Target: ArsR family transcriptional regulator, from Actinomycetes
Target sequence: MASRTPAPLAHPDLDDVDLRTVLSALSDPLRLEMVVRLINSPGLSCGGFFPHLTASVLTRHFRALREAGIIRQSDSGIRRENVLRKDELDQRFPGLIDLIVKEADRTPSQSSQ
Starting binder, a 63-residue minibinder: NKKMASKSIEDMTEEELRELMARMAKNIGNETAKRYIKEMMEYSGEDFIKAAIFLIKLIEKNS

Here is the predicted structure of the unmutated complex.
Amino acid sequence: MASRTPAPLAHPDLDDVDLRTVLSALSDPLRLEMVVRLINSPGLSCGGFFPHLTASVLTRHFRALREAGIIRQSDSGIRRENVLRKDELDQRFPGLIDLIVKEADRTPSQSSQ
Amino acid sequence: NKKMASKSIEDMTEEELRELMARMAKNIGNETAKRYIKEMMEYSGEDFIKAAIFLIKLIEKNS
């Protein structure tokens, strides 16, 4: 959405986000998959990875990830980009992303779906 | 992972989840996982239950 989206996106300070909030957001299997894909492909729009889901479903889940401090969203012209806050998460929660990636590595490498 | 109890993890109370996490912390070899289990045990409330269940399942898959 272009300049017609007046309010800037709110991103929490990770110092104000606790472990419960991050883990609760990841407890949804779809949101976990979204994060795993962002780990492997930073900056990628996830719309192409989930063609079977509606835009409203994707928007709701990305909002939940943003509000939990897991991703940064930004508007780039006519689309919204989603980027994992990896360095900030690694600093705030050392080793947590590695635990999540280790589970994802049990799945064969992402020869694209 | 066979459950330490026959009860579904989804039906466990905060106290039951905390007790399960205490037992896991004693047996986990991965220090990062152990640290997060111990930190999680100090929380409570609605987000606690969802977060604890996810963390338990994540660690069980990795151990």

All the structures and binding effects on this page are computed by a model; none has been measured in the lab.

## Variant 1: N1S, E42R, Y43F

This variant carries three mutations: N1S in the N-terminal loop, E42R near the end of helix 2, and Y43F in the loop that follows. The predicted effect is positive, and the variant becomes the current lead. Binder residues 1 and 42 have no steady contact with the target before or after. Y43 lies against target D18 and R20, and F43 keeps both contacts, so the aromatic ring may matter more here than the hydroxyl. Elsewhere, the backbone of binder K61 gains an H-bond to target R106. The three mutations come together, so the gain can't be assigned to any one of them.

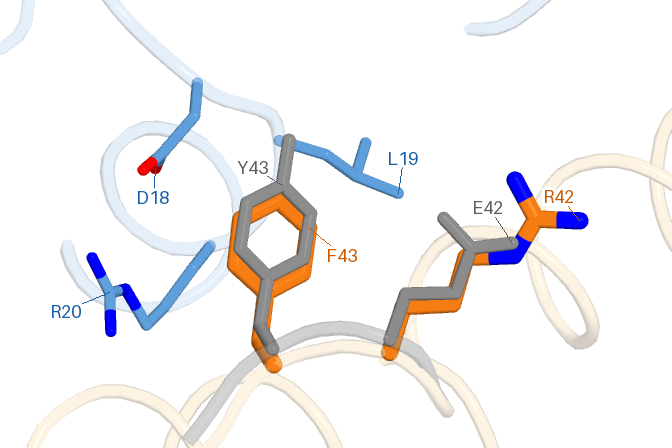
Close-up of Y43F and E42R near target D18, L19 and R20, with the old side chains in gray, the new ones in orange and the target's residues in blue. Here and below, any dashes link polar atoms that lie close in one sampled model; the text goes by what most predictions agree on, which may be fewer bonds.

## Variant 2: T32V, L55E, L58P

T32V is in helix 2 of the binder, while L55E and L58P are both in helix 3. The predicted effect is strongly negative, so the current lead stays. In the lead, T32 touches target G95, L55 rests on target L23, and L58 covers target L99, I100 and E103. The model can't place this variant reliably, which leaves no new contacts to compare. A likely reason is that proline disrupts helix 3 while glutamate puts a charge where a greasy side chain met L23, but the mutations aren't separated.

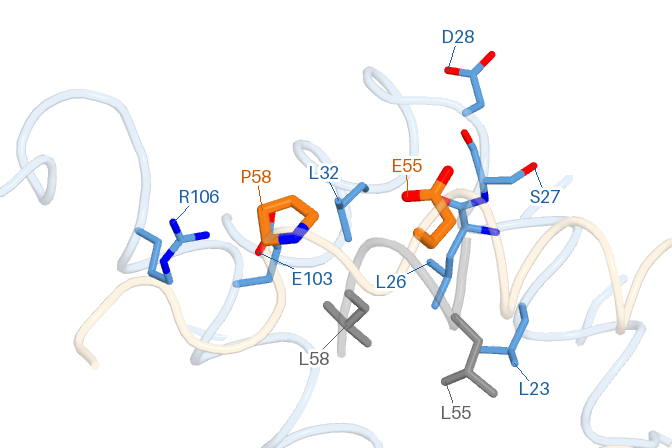
Close-up of L58P and L55E, with the variant laid onto the earlier design's pose, near target L23, L99-side residues E103 and R106, and L26, S27, D28 and L32.

## Variant 3: M40I, D47F, K61E

Here M40I changes helix 2, and D47F and K61E change the two ends of helix 3. This too has a large negative predicted effect, and the lead is kept. Before the change, M40 packs against target L19 and R20, D47 sits by R20 and S24, and K61 lies along E103 and R106, with a backbone H-bond to R106. No dependable placement comes out for the variant. K61E probably hurts by setting a negative charge near the target's own E103, though the other two mutations may contribute.

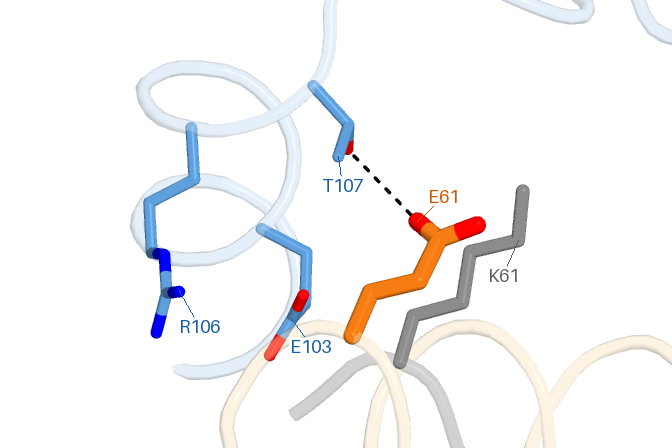
Close-up of K61E near target E103, R106 and T107.

## Variant 4: S44T, F48V, K50Q

S44T sits in the loop between helices 2 and 3, and F48V and K50Q are in the first half of helix 3. The predicted effect is negative, and the lead doesn't change. Little is lost at the mutated positions: the backbone of residue 44 still H-bonds to target R20, residue 48 remains at the edge of R20, and Q50 gains an H-bond to target S27. F43 also reaches L19. Against that, binder A33 loses target L99 and D47 loses S24. These small shifts don't clearly explain the result.

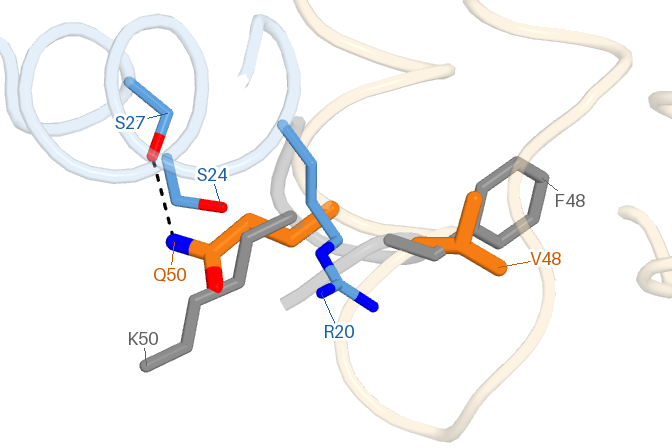
Close-up of K50Q and F48V near target R20, S24 and S27.

## Variant 5: E39P, F43Y, L55A

This variant combines E39P in helix 2, F43Y in the loop, which restores the starting residue, and L55A in helix 3. Its predicted effect is strongly negative; the current lead remains. E39 lies against target L19, F43 against D18 and R20, and L55 against L23. None of these can be followed into the variant, because its modelled placement is unreliable. Proline within helix 2 is the likeliest cause, since it tends to break helices, but L55A also removes greasy surface and F43Y isn't tested alone.

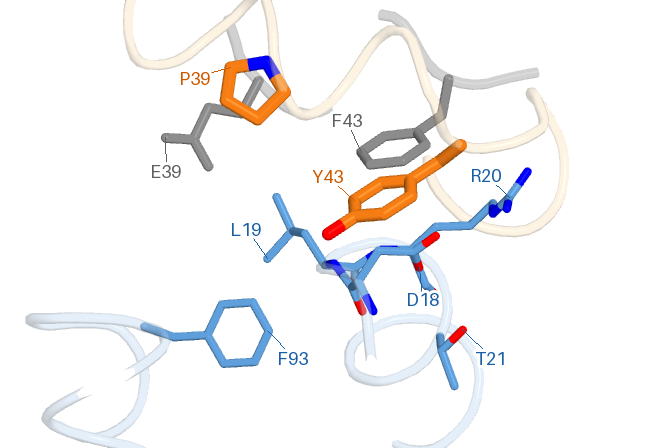
Close-up of F43Y and E39P, with the variant laid onto the earlier design's pose, near target D18, L19, R20, T21 and F93.

## Variant 6: S44Q

S44Q is a single mutation in the loop between helices 2 and 3. The predicted effect is negative, and large, so the lead holds. S44 meets the target through its backbone, which H-bonds to R20, and Q44 keeps that bond. The only recorded loss is binder A33's contact with target L99. The contacts don't account for so big a drop; perhaps the longer glutamine simply fits this loop less well than serine.

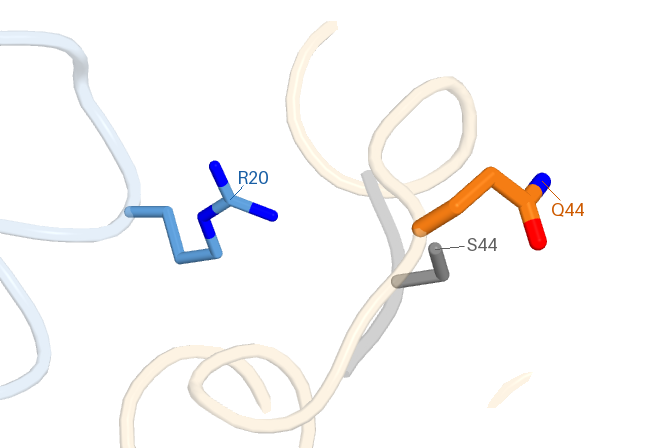
Close-up of S44Q near target R20.

## Variant 7: M40I, S44E, K50S

M40I is in helix 2, S44E in the loop and K50S in helix 3. Again the predicted effect is strongly negative, and the lead is unchanged. M40 spans target L19 and R20, whereas I40 touches only L23, possibly because isoleucine is shorter. The backbone H-bond from residue 44 to R20 disappears, and S50 keeps just a marginal contact with S27. D47 gains a salt bridge with R20 and F43 gains L19, but F43 loses D18, D47 loses S24 and A51 loses R20. The separate contributions stay unknown.

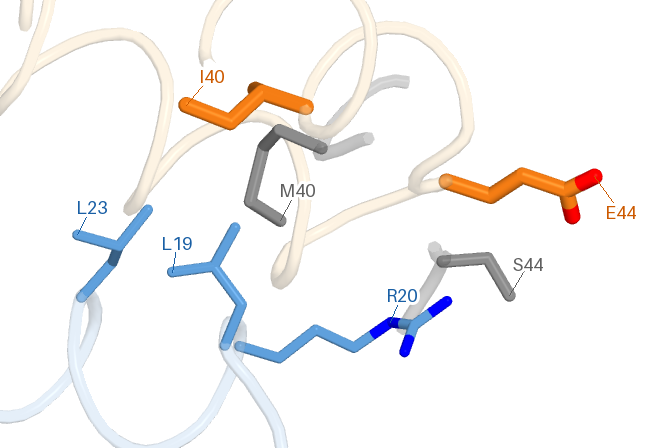
Close-up of M40I and S44E near target L19, R20 and L23.

## Variant 8: F54Y

F54Y is a single mutation in the middle of helix 3. The predicted effect is negative, and the lead stays in place. F54 fills a greasy patch formed by target L23, L26 and L32, with S27 beside it. Y54 keeps L23, L26 and S27 but loses L32, and the added hydroxyl is probably a poor match for such an oily surface. Further away, A33 loses L99, D47 loses S24, and the N62 side chain loses its H-bond to the backbone of L99. R35 gains contact with P94.

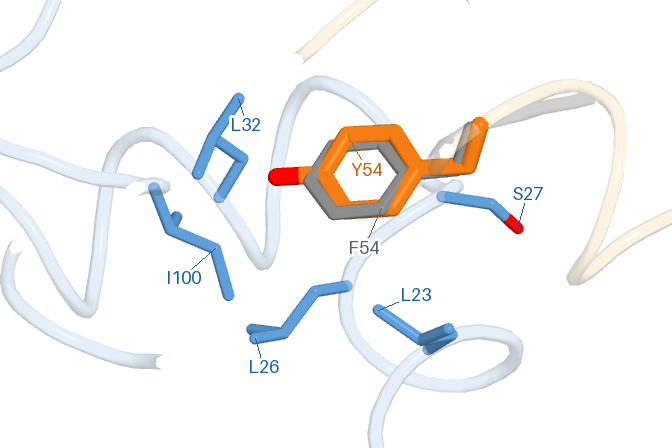
Close-up of F54Y near target L23, L26, S27, L32 and I100.

## Variant 9: A51Q

A51Q changes one small residue on the target-facing side of helix 3. This gives a large negative predicted effect, and the lead is retained. A51 fits against target R20, L23 and S24. Q51 still touches R20 and L23 and adds an H-bond to S24, yet M40 loses both L19 and R20, and A33 loses L99. N62 picks up L99. The likely problem is size: the bulkier glutamine seems to cost neighbouring contacts that its new H-bond doesn't repay.

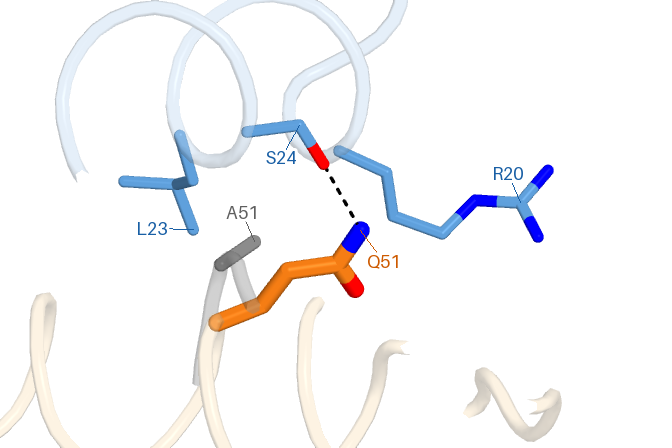
Close-up of A51Q near target R20, L23 and S24.

## Variant 10: R35V, F43W, A51I

The mutations are R35V in helix 2, F43W in the loop and A51I in helix 3. The predicted effect is negative, so the lead carries on. V35 loses a marginal contact with target P94. W43 leaves D18 but reaches L19 and L23 while staying on R20, and I51 keeps L23 and S24 but drops R20. D47 forms a salt bridge with R20. Meanwhile M40 loses L19 and R20, and the S44 backbone loses its H-bond to R20. Extra bulk at 43 and 51 may crowd this region, though the variant can't say which mutation matters.

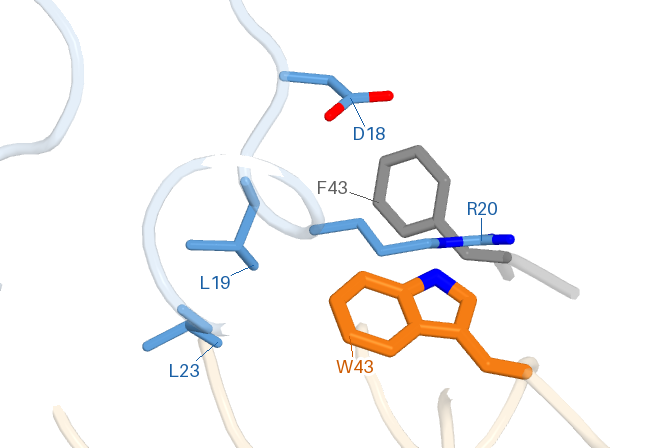
Close-up of F43W near target D18, L19, R20 and L23.

## Variant 11: L58V

L58V trims a single greasy residue toward the end of helix 3. The predicted effect is positive, and this variant becomes the current lead. L58 covers target L99, I100 and E103; V58 keeps L99 and I100 and gives up E103. In return, F54 now reaches I100 and K50 packs against S27. Valine is smaller but still greasy, which may leave room for F54 to settle against I100. As the only mutation, L58V accounts for the predicted gain.

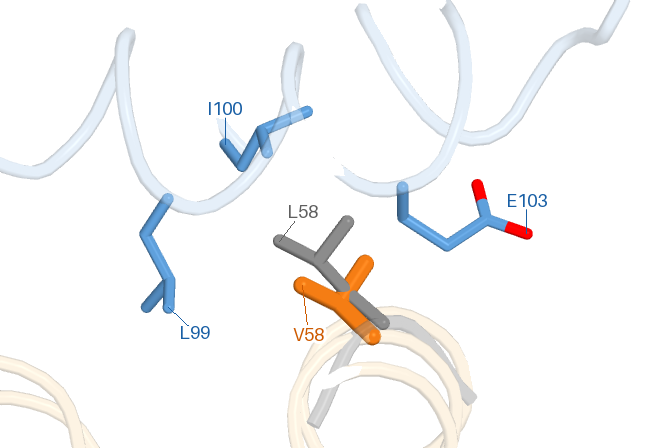
Close-up of L58V near target L99, I100 and E103.

## Variant 12: F54Y

F54Y is tried once more, now beside V58. The predicted effect is negative, as it was beside L58, and the lead stands. Y54 holds on to target L23, L26, S27 and I100, and its side chain gains an H-bond to the backbone of L26. It still loses L32. The S44 backbone H-bond to R20, D47's contact with S24 and K50's contact with S27 also go. The polar hydroxyl again seems ill suited to this mostly greasy patch, even with an H-bond partner.

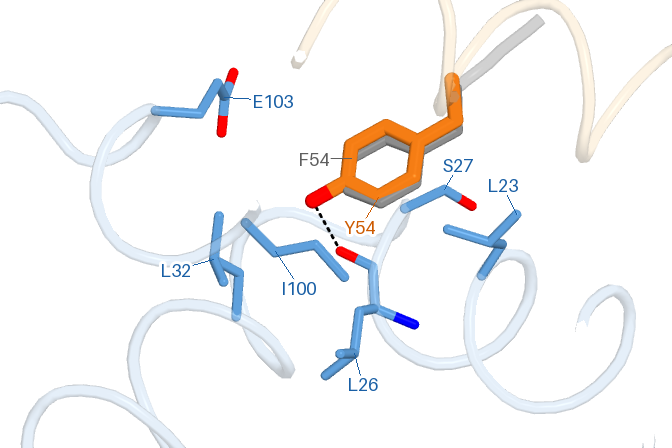
Close-up of F54Y near target L23, L26, S27, L32, I100 and E103.

## Variant 13: Y36L, V58L, K61A

Y36L is in helix 2, V58L restores the starting leucine in helix 3, and K61A is near that helix's end. The predicted effect is strongly negative; the lead survives. Y36 packs against target L19, F93, P94 and L96, and its side chain H-bonds to the backbone of F93 and P94. L36 keeps only L19. L58 regains E103, but F54 loses I100, while A61 loses the salt bridge with E103. Leucine has neither an aromatic ring nor a polar group to replace tyrosine's, a probable part of the loss.

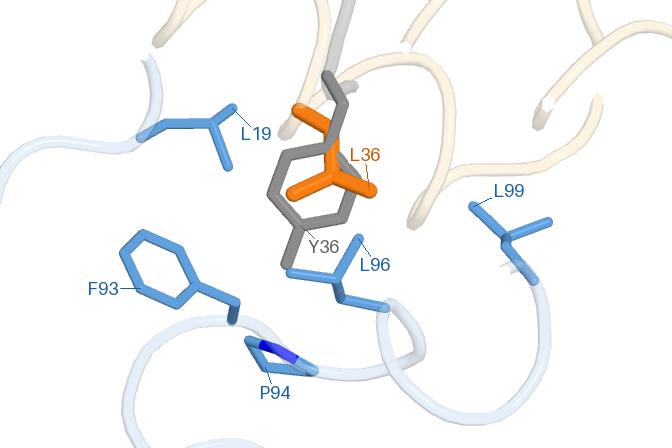
Close-up of Y36L near target L19, F93, P94, L96 and L99.

## Variant 14: T32D, F54L, K61A

This variant joins T32D in helix 2 with F54L and K61A in helix 3. The predicted effect is negative, and the lead is kept. D32 stays on target G95 and adds P94. L54 holds L23, L26 and L32 but loses S27 and I100, as expected of a smaller, non-aromatic side chain. A61 still touches E103 without the salt bridge or the backbone H-bond to R106. M40 also loses L19 and R20, and F43 loses D18. The blame can't be divided.

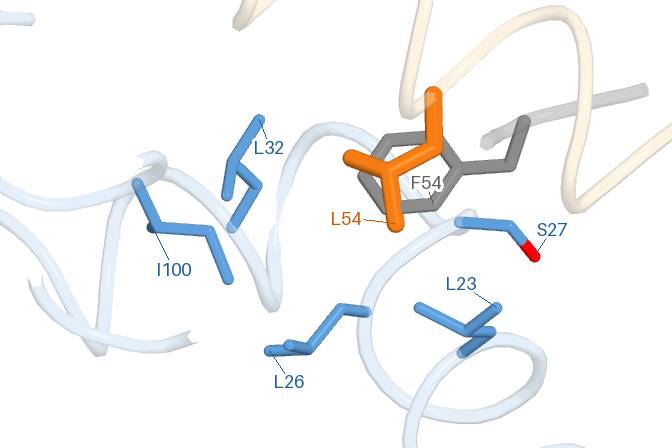
Close-up of F54L near target L23, L26, S27, L32 and I100.

## Variant 15: T32D, I37A, K61A

T32D and I37A are in helix 2, and K61A is in helix 3. The predicted effect is neutral, so the current lead isn't replaced. D32 keeps target G95, and residue 37 has no steady contact either way. A61 loses the salt bridge with E103 and the backbone H-bond to R106, though it still touches both residues. Y36 and N62 gain L99 and M40 gains L23, while D47 loses S24 and K50 loses S27. Gains and losses may roughly cancel.

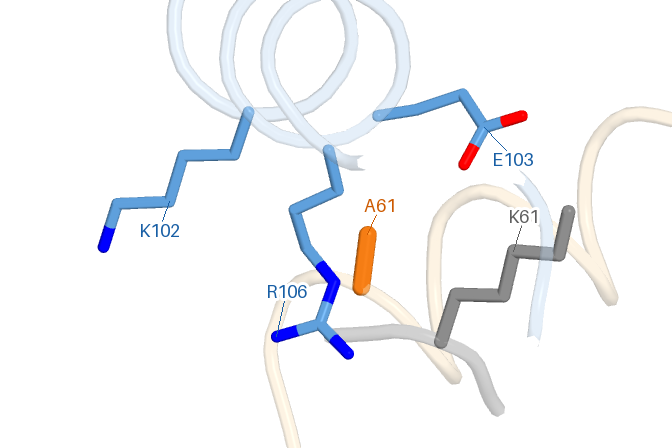
Close-up of K61A near target K102, E103 and R106.

## Variant 16: N62A

N62A removes a polar side chain near the end of helix 3. Its predicted effect is neutral, and the lead stays as it is. N62 H-bonds through its side chain to the backbone of target L99 and rests on K102. A62 only grazes L99 and E103, while R35 gains P94. The lost H-bond appears to be worth little in the model.

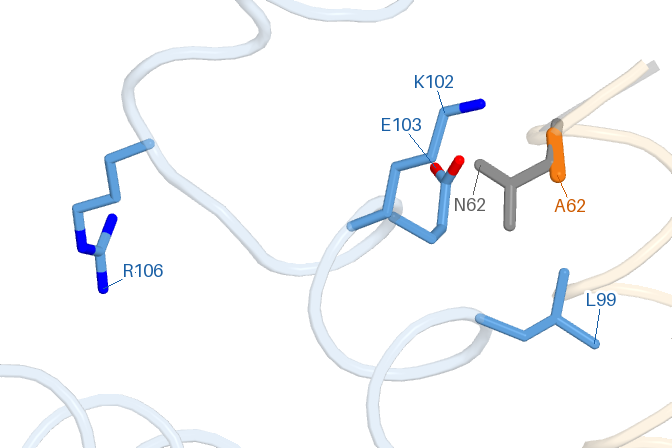
Close-up of N62A near target L99, K102, E103 and R106.

## Variant 17: T32D, Y36L, V58L

T32D and Y36L sit in helix 2, with V58L in helix 3. The predicted effect is strongly negative, and the lead is unchanged. D32 touches target P94 and G95. L36 keeps L19, F93 and L96 but loses P94 and the H-bonds to the backbone of F93 and P94. L58 regains E103, F54 loses I100 and D47 loses S24; E39 gains a salt bridge with R92. Losing tyrosine's polar group is a plausible factor, but V58L may add to the damage.

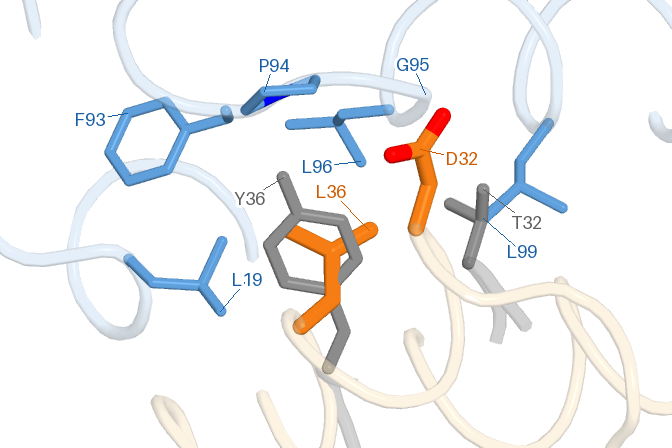
Close-up of Y36L and T32D near target L19, F93, P94, G95, L96 and L99.

## Where the lead ends up

The best design by prediction is variant 11, which carries N1S, E42R, Y43F and L58V relative to the start.

Final binder sequence: SKKMASKSIEDMTEEELRELMARMAKNIGNETAKRYIKEMMRFSGEDFIKAAIFLIKVIEKNS

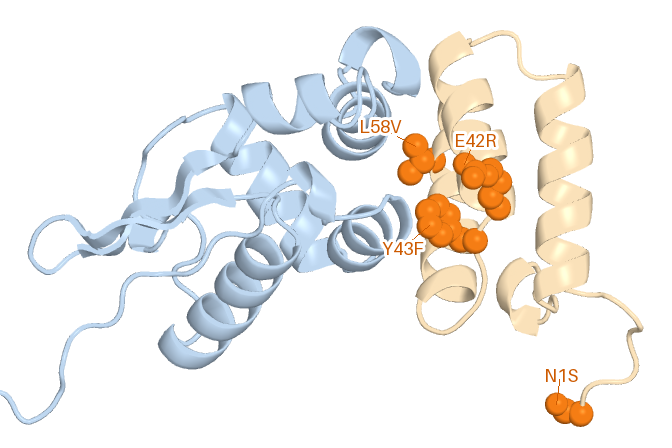
The whole final complex, with the target in pale blue, the binder in pale orange and the side chains that differ from the start as orange spheres.

## What this target wants from a binder

The predictions favor a greasy core on helix 3. Position 54 is best as phenylalanine, against target L23, L26, L32 and I100: tyrosine alone is negative twice, and leucine appears in a negative combination. Position 58 favors valine over leucine, against L99 and I100. Position 51 favors a small alanine; glutamine alone is strongly negative, and isoleucine occurs in a negative combination.

On helix 2, tyrosine at 36 looks valuable because it combines an aromatic ring with H-bonds to the F93 and P94 backbone. Both leucine variants are strongly negative, but each also carries V58L. Methionine at 40 looks useful along L19 and R20, though isoleucine is tested only in combinations. In the loop, serine at 44 is favored over glutamine, while phenylalanine at 43 is a reasonable choice whose own effect isn't isolated.

Near the end of helix 3, lysine at 61 suits target E103 but may not be essential, since alanine appears in a neutral combination. Asparagine at 62 can become alanine at no clear predicted cost. The things to avoid are extra bulk at 51, a polar group at 54 and, more tentatively, proline within either helix or a negative charge facing E103.